# Reshaping a nanobody against pyridoxamine 5'-phosphate oxidase

Our starting design is a 120-residue nanobody lying across helices, strands and loops of pyridoxamine 5'-phosphate oxidase from Anaerosporobacter. All structures and binding changes here are a computer's predictions, not observations.

Target: MFIKVSEELRKAMNRDDVMKTLTTYNEDGIPHTTTYRSLHINNEGRIEYYDCSRCEPDKQDMLYCMAFHKNVDITVITGEGIQHKITGEVSKALIMGEEFTLARHNMKKYDTESELSAIWIINPQDERINLA

Starting nanobody: QVQLQESGGGLVQPGGSLRLSCTASESLSSFNSVGWYRQISGKERELVARITIGSGFTDYSDSVKGRFTITRDNTKNTVYLQMNSLKRGDTAVYYCNARVILPRGIVNIWGQGTQVTVSS

Numbering runs sequentially along each chain, without an antibody scheme. CDR1 reaches the target's K109 and Y110, while CDR2 sits by its N43 and forms a salt bridge from D59 to its R10. CDR3 stretches from the target's N14, over its S38, H40 and Y50, to its C52 and M107. Each mutant carries replacements in the nanobody and is compared with the baseline, the best design so far.

## 1. G54S and P103N

Following G54S and P103N, the target is predicted to be bound far better than by the starting design. In CDR3, N103 keeps proline's contacts with the target's C52 and M107 and adds hydrogen bonds to its D111 and S114. In CDR2, S54 settles against the target's E98 and E99. Either replacement may be responsible, and both enter the baseline.

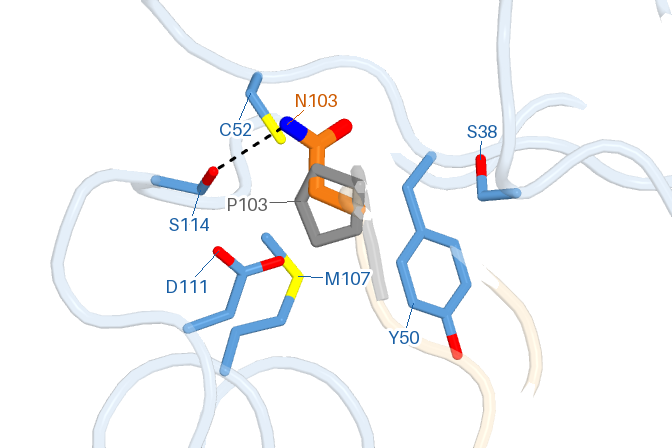
P103N near the target's C52, M107, D111 and S114, with the old side chain gray, the new one orange and target residues blue. The close-ups each come from a single predicted structure, whose polar contacts are dashed; a bond that most other predictions lack is treated as absent in the text.

## 2. R50M and R99Y

The R50M, R99Y mutant shows a predicted loss in affinity. Y99 adds a hydrogen bond to the target's N14, but methionine gives up arginine's contact with the target's N43, and other CDR2 contacts slip. That loosening may outweigh the new bond. The baseline stands.

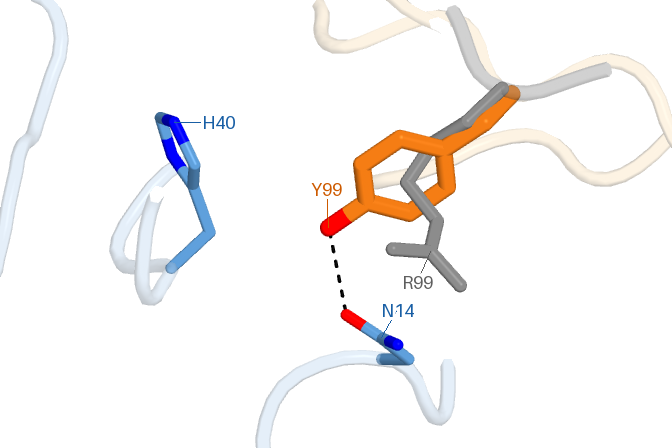
R99Y beside the target's N14 and H40.

## 3. I101L and V107K

If I101L and V107K are introduced, the computed verdict is a large impairment. Leucine still meets the target's S38 and H40 but loses its Y50, while K107 reaches its Y110. The nanobody shifts, and CDR2 trades contacts. Isoleucine's branching may suit these strands better, though the lysine could also be at fault. Neither is kept.

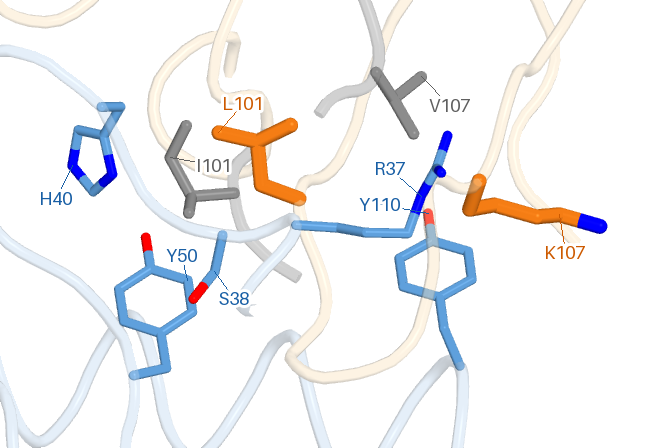
I101L and V107K with the target's S38, H40, Y50 and Y110.

## 4. R50Y and N103F

With R50Y and N103F, predicted binding is worse than the baseline's. Phenylalanine spreads across the target's Y50 to C52 and S114 to L116, but sacrifices asparagine's hydrogen bonds. The nanobody's R104 lets go of the target's D111, and its new Y50 only grazes the target's N43. Broader coverage apparently fails to repay these losses here, so we drop the pair.

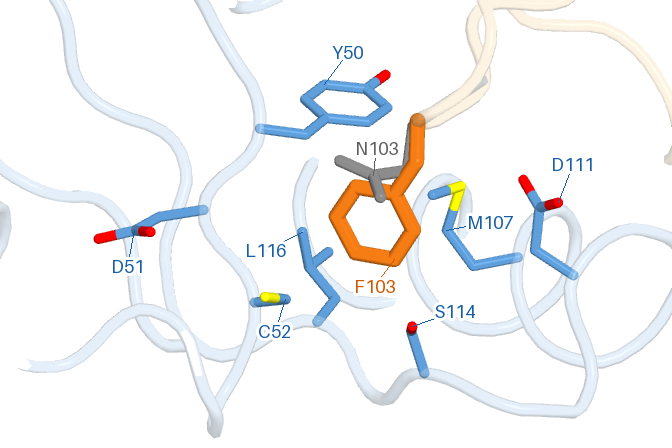
N103F among the target's Y50, C52, M107, D111 and L116.

## 5. S29T, F57I, D59G and G105Y

This mutant, combining S29T, F57I, D59G and G105Y, suffers a large predicted loss in affinity. It cannot be placed reliably, so we can read only the old contacts. Glycine removes the salt bridge to the target's R10, and isoleucine removes the ring beside its N43 and E44. Positions 29 and 105 were only lightly engaged. The baseline is unchanged.

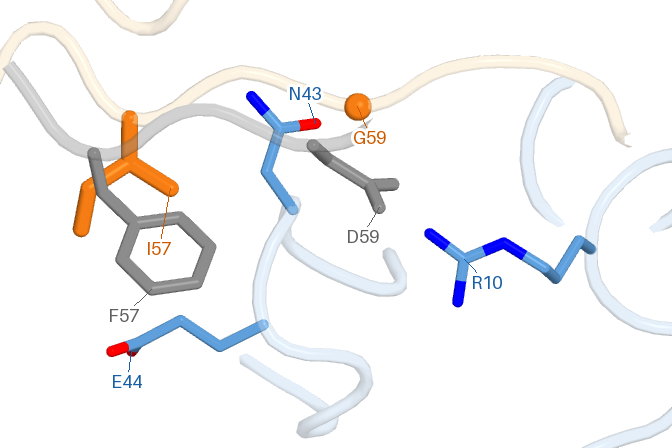
F57I and D59G with the target's R10, N43 and E44.

## 6. S29K, R50Y, R99K and I106S

Introduce S29K, R50Y, R99K and I106S, and the computed verdict is improvement. The nanobody repositions: K99 forms a salt bridge with the target's D16, and the nanobody's Y50 meets the target's N14, which I106 used to touch. F57 and D59 now engage the helix bearing the target's E7, R10 and K11. K29 and S106 make only faint contact. The new arrangement seems to outweigh several lost hydrogen bonds, and all four replacements carry forward.

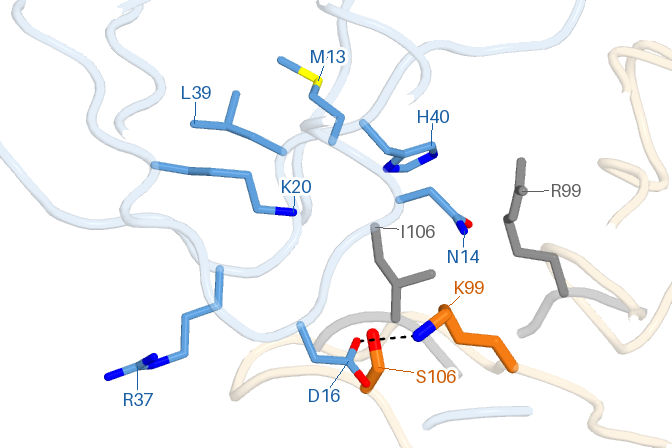
I106S and R99K near the target's N14, D16, R37 and H40.

## 7. Y50S and K99R

Following Y50S and K99R, we expect the target to be bound far worse. Arginine preserves the salt bridge to the target's D16, but little serine loses tyrosine's contact with its N14. The nanobody's D59 also loses its bridge to the target's K11. The missing ring is a plausible cause, though it is not tested alone. We keep the baseline.

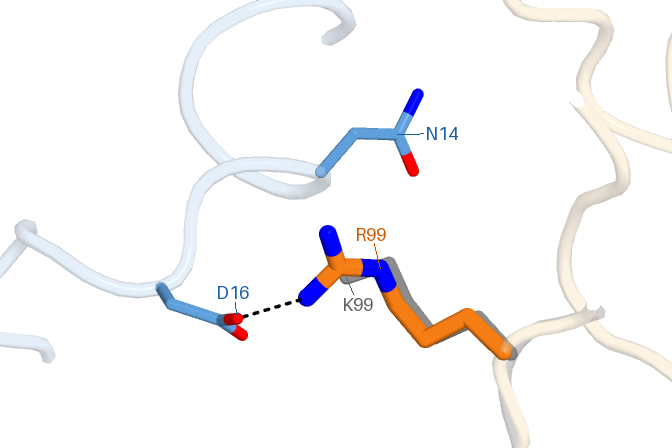
K99R beside the target's N14 and D16.

## 8. K99R and S106L

The K99R, S106L mutant gives a large drop in predicted affinity. R99 holds the target's D16 and adds a hydrogen bond to the backbone of its N14. L106 merely brushes the target from M13 to D16. The contacts do not explain the drop, although two larger side chains might suit this polar corner poorly. Both are discarded.

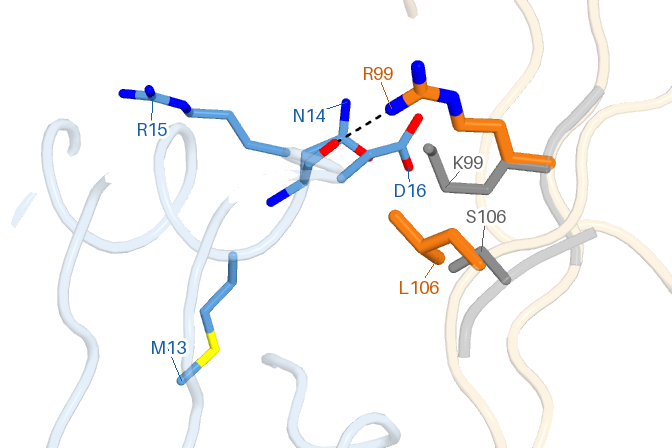
K99R and S106L along the target's M13 to D16.

## 9. S30R, N32V, F57Y and N108P

If S30R, N32V, F57Y and N108P go in, the prediction is severe impairment. No trustworthy binding arrangement emerges. In the baseline, S30 has a backbone hydrogen bond to the target's N106, F57 rests against its E7 and R10, and N108 hydrogen-bonds to its D16. Proline could break that last bond and distort CDR3, but the cause is unresolved. Nothing carries forward.

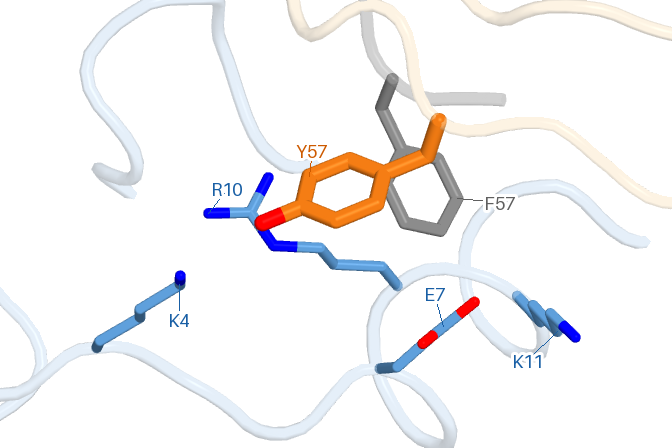
F57Y near the target's E7, R10 and K11.

## 10. L102Y and G105S

After L102Y and G105S, the target is predicted to be bound less well. Tyrosine hydrogen-bonds to the backbone of the target's Y110 but abandons leucine's contacts with its N106 and M107. S105 stays marginal, while the nanobody's I101 and N103 lose the target's H40 and S114. Leucine may simply fit this helix better, and it stays.

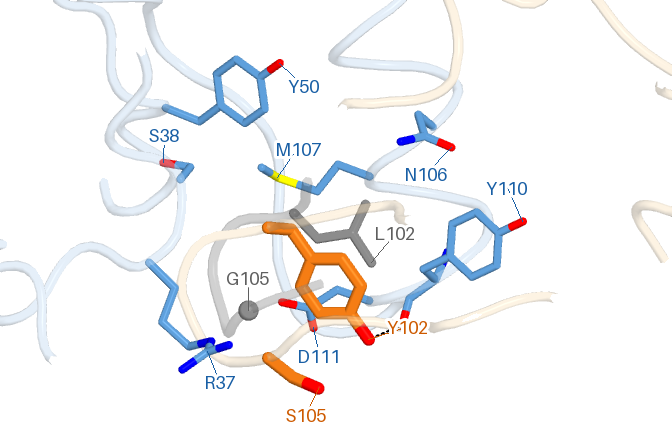
L102Y and G105S with the target's R37, N106, M107 and Y110.

## 11. N32Q, F57W, S106D and I109K

The mutant with N32Q, F57W, S106D and I109K registers a computed loss in affinity. W57 adds contact with the target's K11, K109 leans on its Y110, and Q32 remains peripheral. D106 bridges to the target's R37 but brings negative charge close to its D16. That repulsion, or contacts lost from the nanobody's V100 to L102, may tip the balance. The baseline holds.

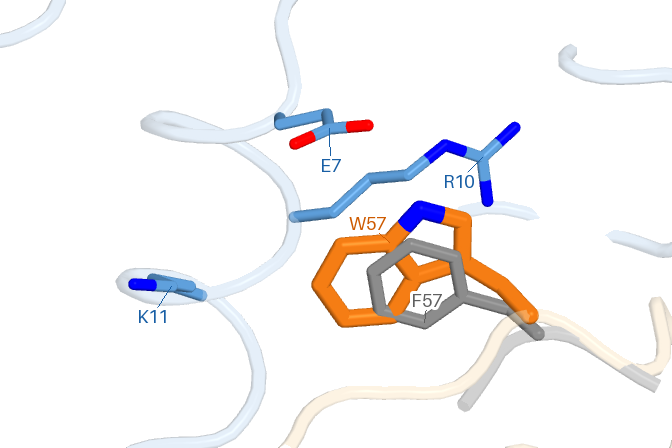
F57W against the target's E7, R10 and K11.

## 12. S33Y, L102G, V107Y and N108K

With S33Y, L102G, V107Y and N108K, the modelled verdict is a large impairment. The docking is too uncertain to show new contacts. Glycine strips away the side chain that met the target's N106, M107 and Y110, and lysine displaces a hydrogen-bond partner of its D16. The two tyrosines also need more room. We retain none of them.

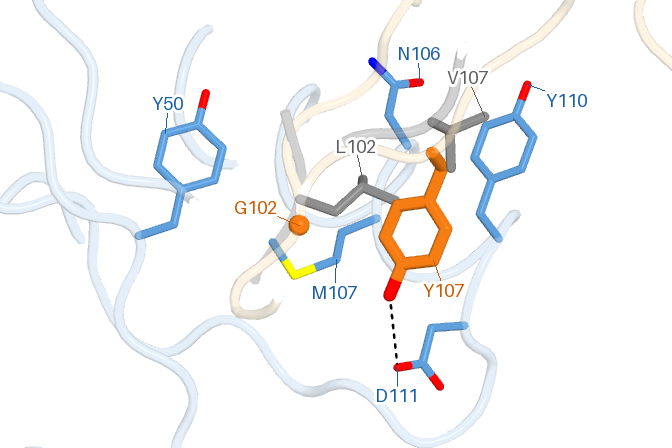
L102G and V107Y near the target's N106, M107 and Y110.

## 13. S54K and F57I

Following S54K and F57I, predicted binding is far worse. K54 gains salt bridges to the target's E48 and E99 and a hydrogen bond to its H40. I57 exchanges the target's E7 for K11, and CDR3 loses contacts with the target's M107 and S114. Exposed salt bridges often yield little because they compete with water, and may not offset these losses. The baseline remains.

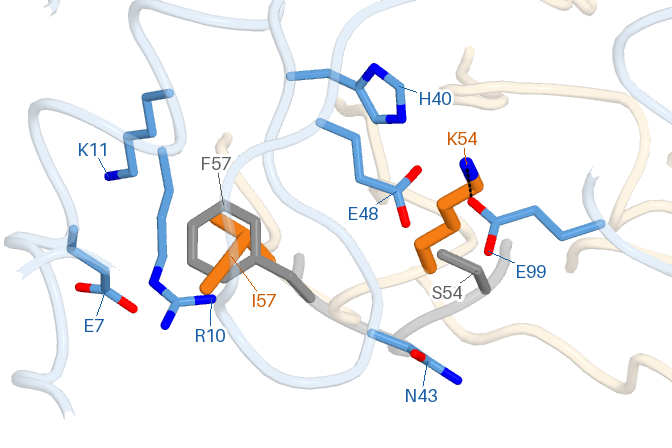
S54K and F57I with the target's E7, R10, H40, E48 and E99.

## 14. Y50R, K99Q, V100I and V107F

The Y50R, K99Q, V100I, V107F mutant shows a steep predicted loss in affinity. I100 and F107 touch the same target residues as the valines did. Neutral Q99, however, cannot form a salt bridge to the target's D16, and R50 loses its hold on the target's N14. Weakening this patch is the likeliest explanation, and the mutant is set aside.

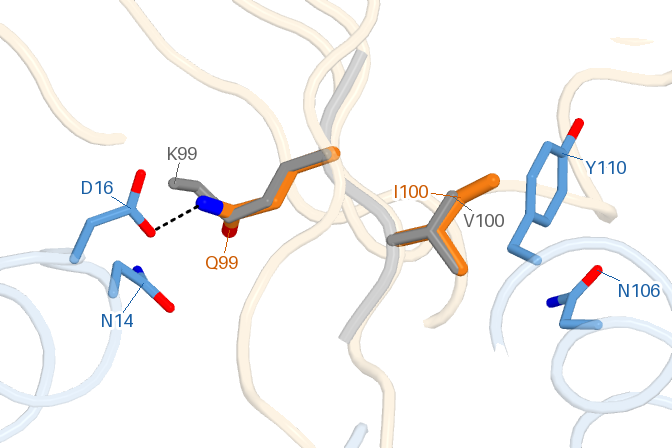
V100I and K99Q with the target's N14, D16, N106 and Y110.

## 15. N32Y and N103F

If N32Y and N103F are introduced, the predicted result is improvement. In CDR1, tyrosine rests against the target's N14 and H40, where asparagine made little contact. F103 trades a hydrogen bond for broad contact with the target's Y50 to C52, M107 and S114 to L116. N103F was also part of unsuccessful mutant 4, so the gain may depend on Y32 or on the repositioned nanobody. Both join the baseline.

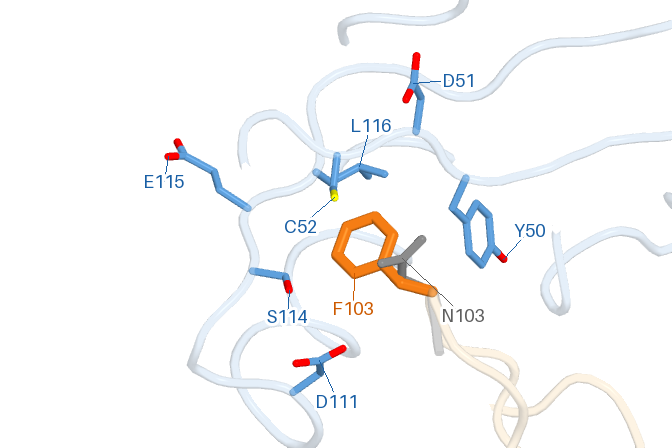
N103F among the target's Y50, C52, S114 and L116.

## 16. S30G, Y50R, K99R and F103L

Following S30G, Y50R, K99R and F103L, the target is expected to be bound worse. G30 preserves the backbone bond to the target's N106. Both arginines add hydrogen bonds around its N14, but R99 approaches its like-charged K20. The smaller L103 loses the target's D51, E115 and L116. Reduced coverage and repulsion may both matter, and the baseline stays.

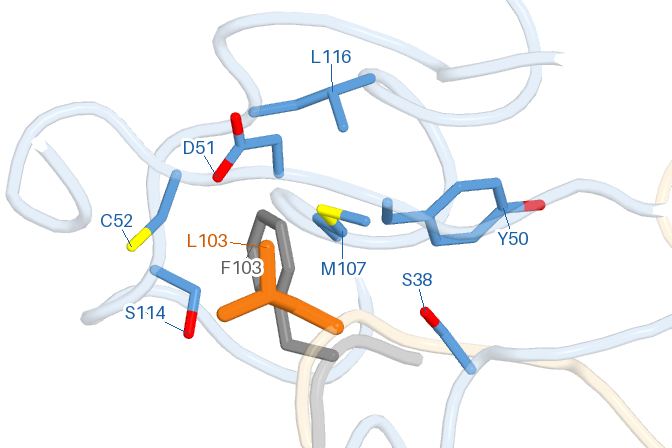
F103L near the target's Y50, D51, C52, M107 and L116.

## What this target wants

The best design is mutant 15, which differs from the start by S29K, N32Y, R50Y, G54S, R99K, P103F and I106S. It has a confidently modelled interface and is predicted to bind far better.

Final nanobody: QVQLQESGGGLVQPGGSLRLSCTASESLKSFYSVGWYRQISGKERELVAYITISSGFTDYSDSVKGRFTITRDNTKNTVYLQMNSLKRGDTAVYYCNAKVILFRGSVNIWGQGTQVTVSS

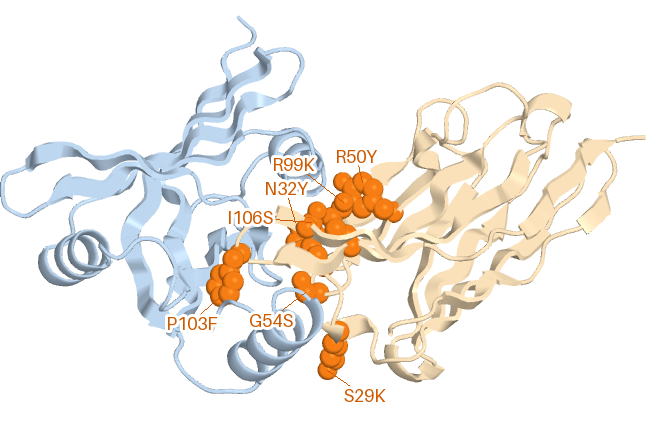
The final complex, with the target pale blue, the nanobody pale orange and changed side chains as orange spheres.

The predictions favor a hydrophobic stretch in CDR3: I101 on the target's strands, V100 and L102 against the helix bearing its Y110, and, in the final arrangement, an aromatic F103 reaching its C52 and L116.

Around the target's N14 and D16, they favor tyrosines at nanobody positions 32 and 50, lysine at 99, and small polar partners at 106 and 108. F57 and an acidic D59 hold the target's E7 to K11 helix, while E26 pairs with its K109.

They argue against shrinking positions 50, 57 or 102, removing the charge at 59 or 99, or putting an acid beside the target's D16. Every mutant that returns arginine to position 99 also fares worse. Because replacements always come in groups, these preferences are inferences, and extra hydrogen bonds or salt bridges alone do not ensure better predicted binding.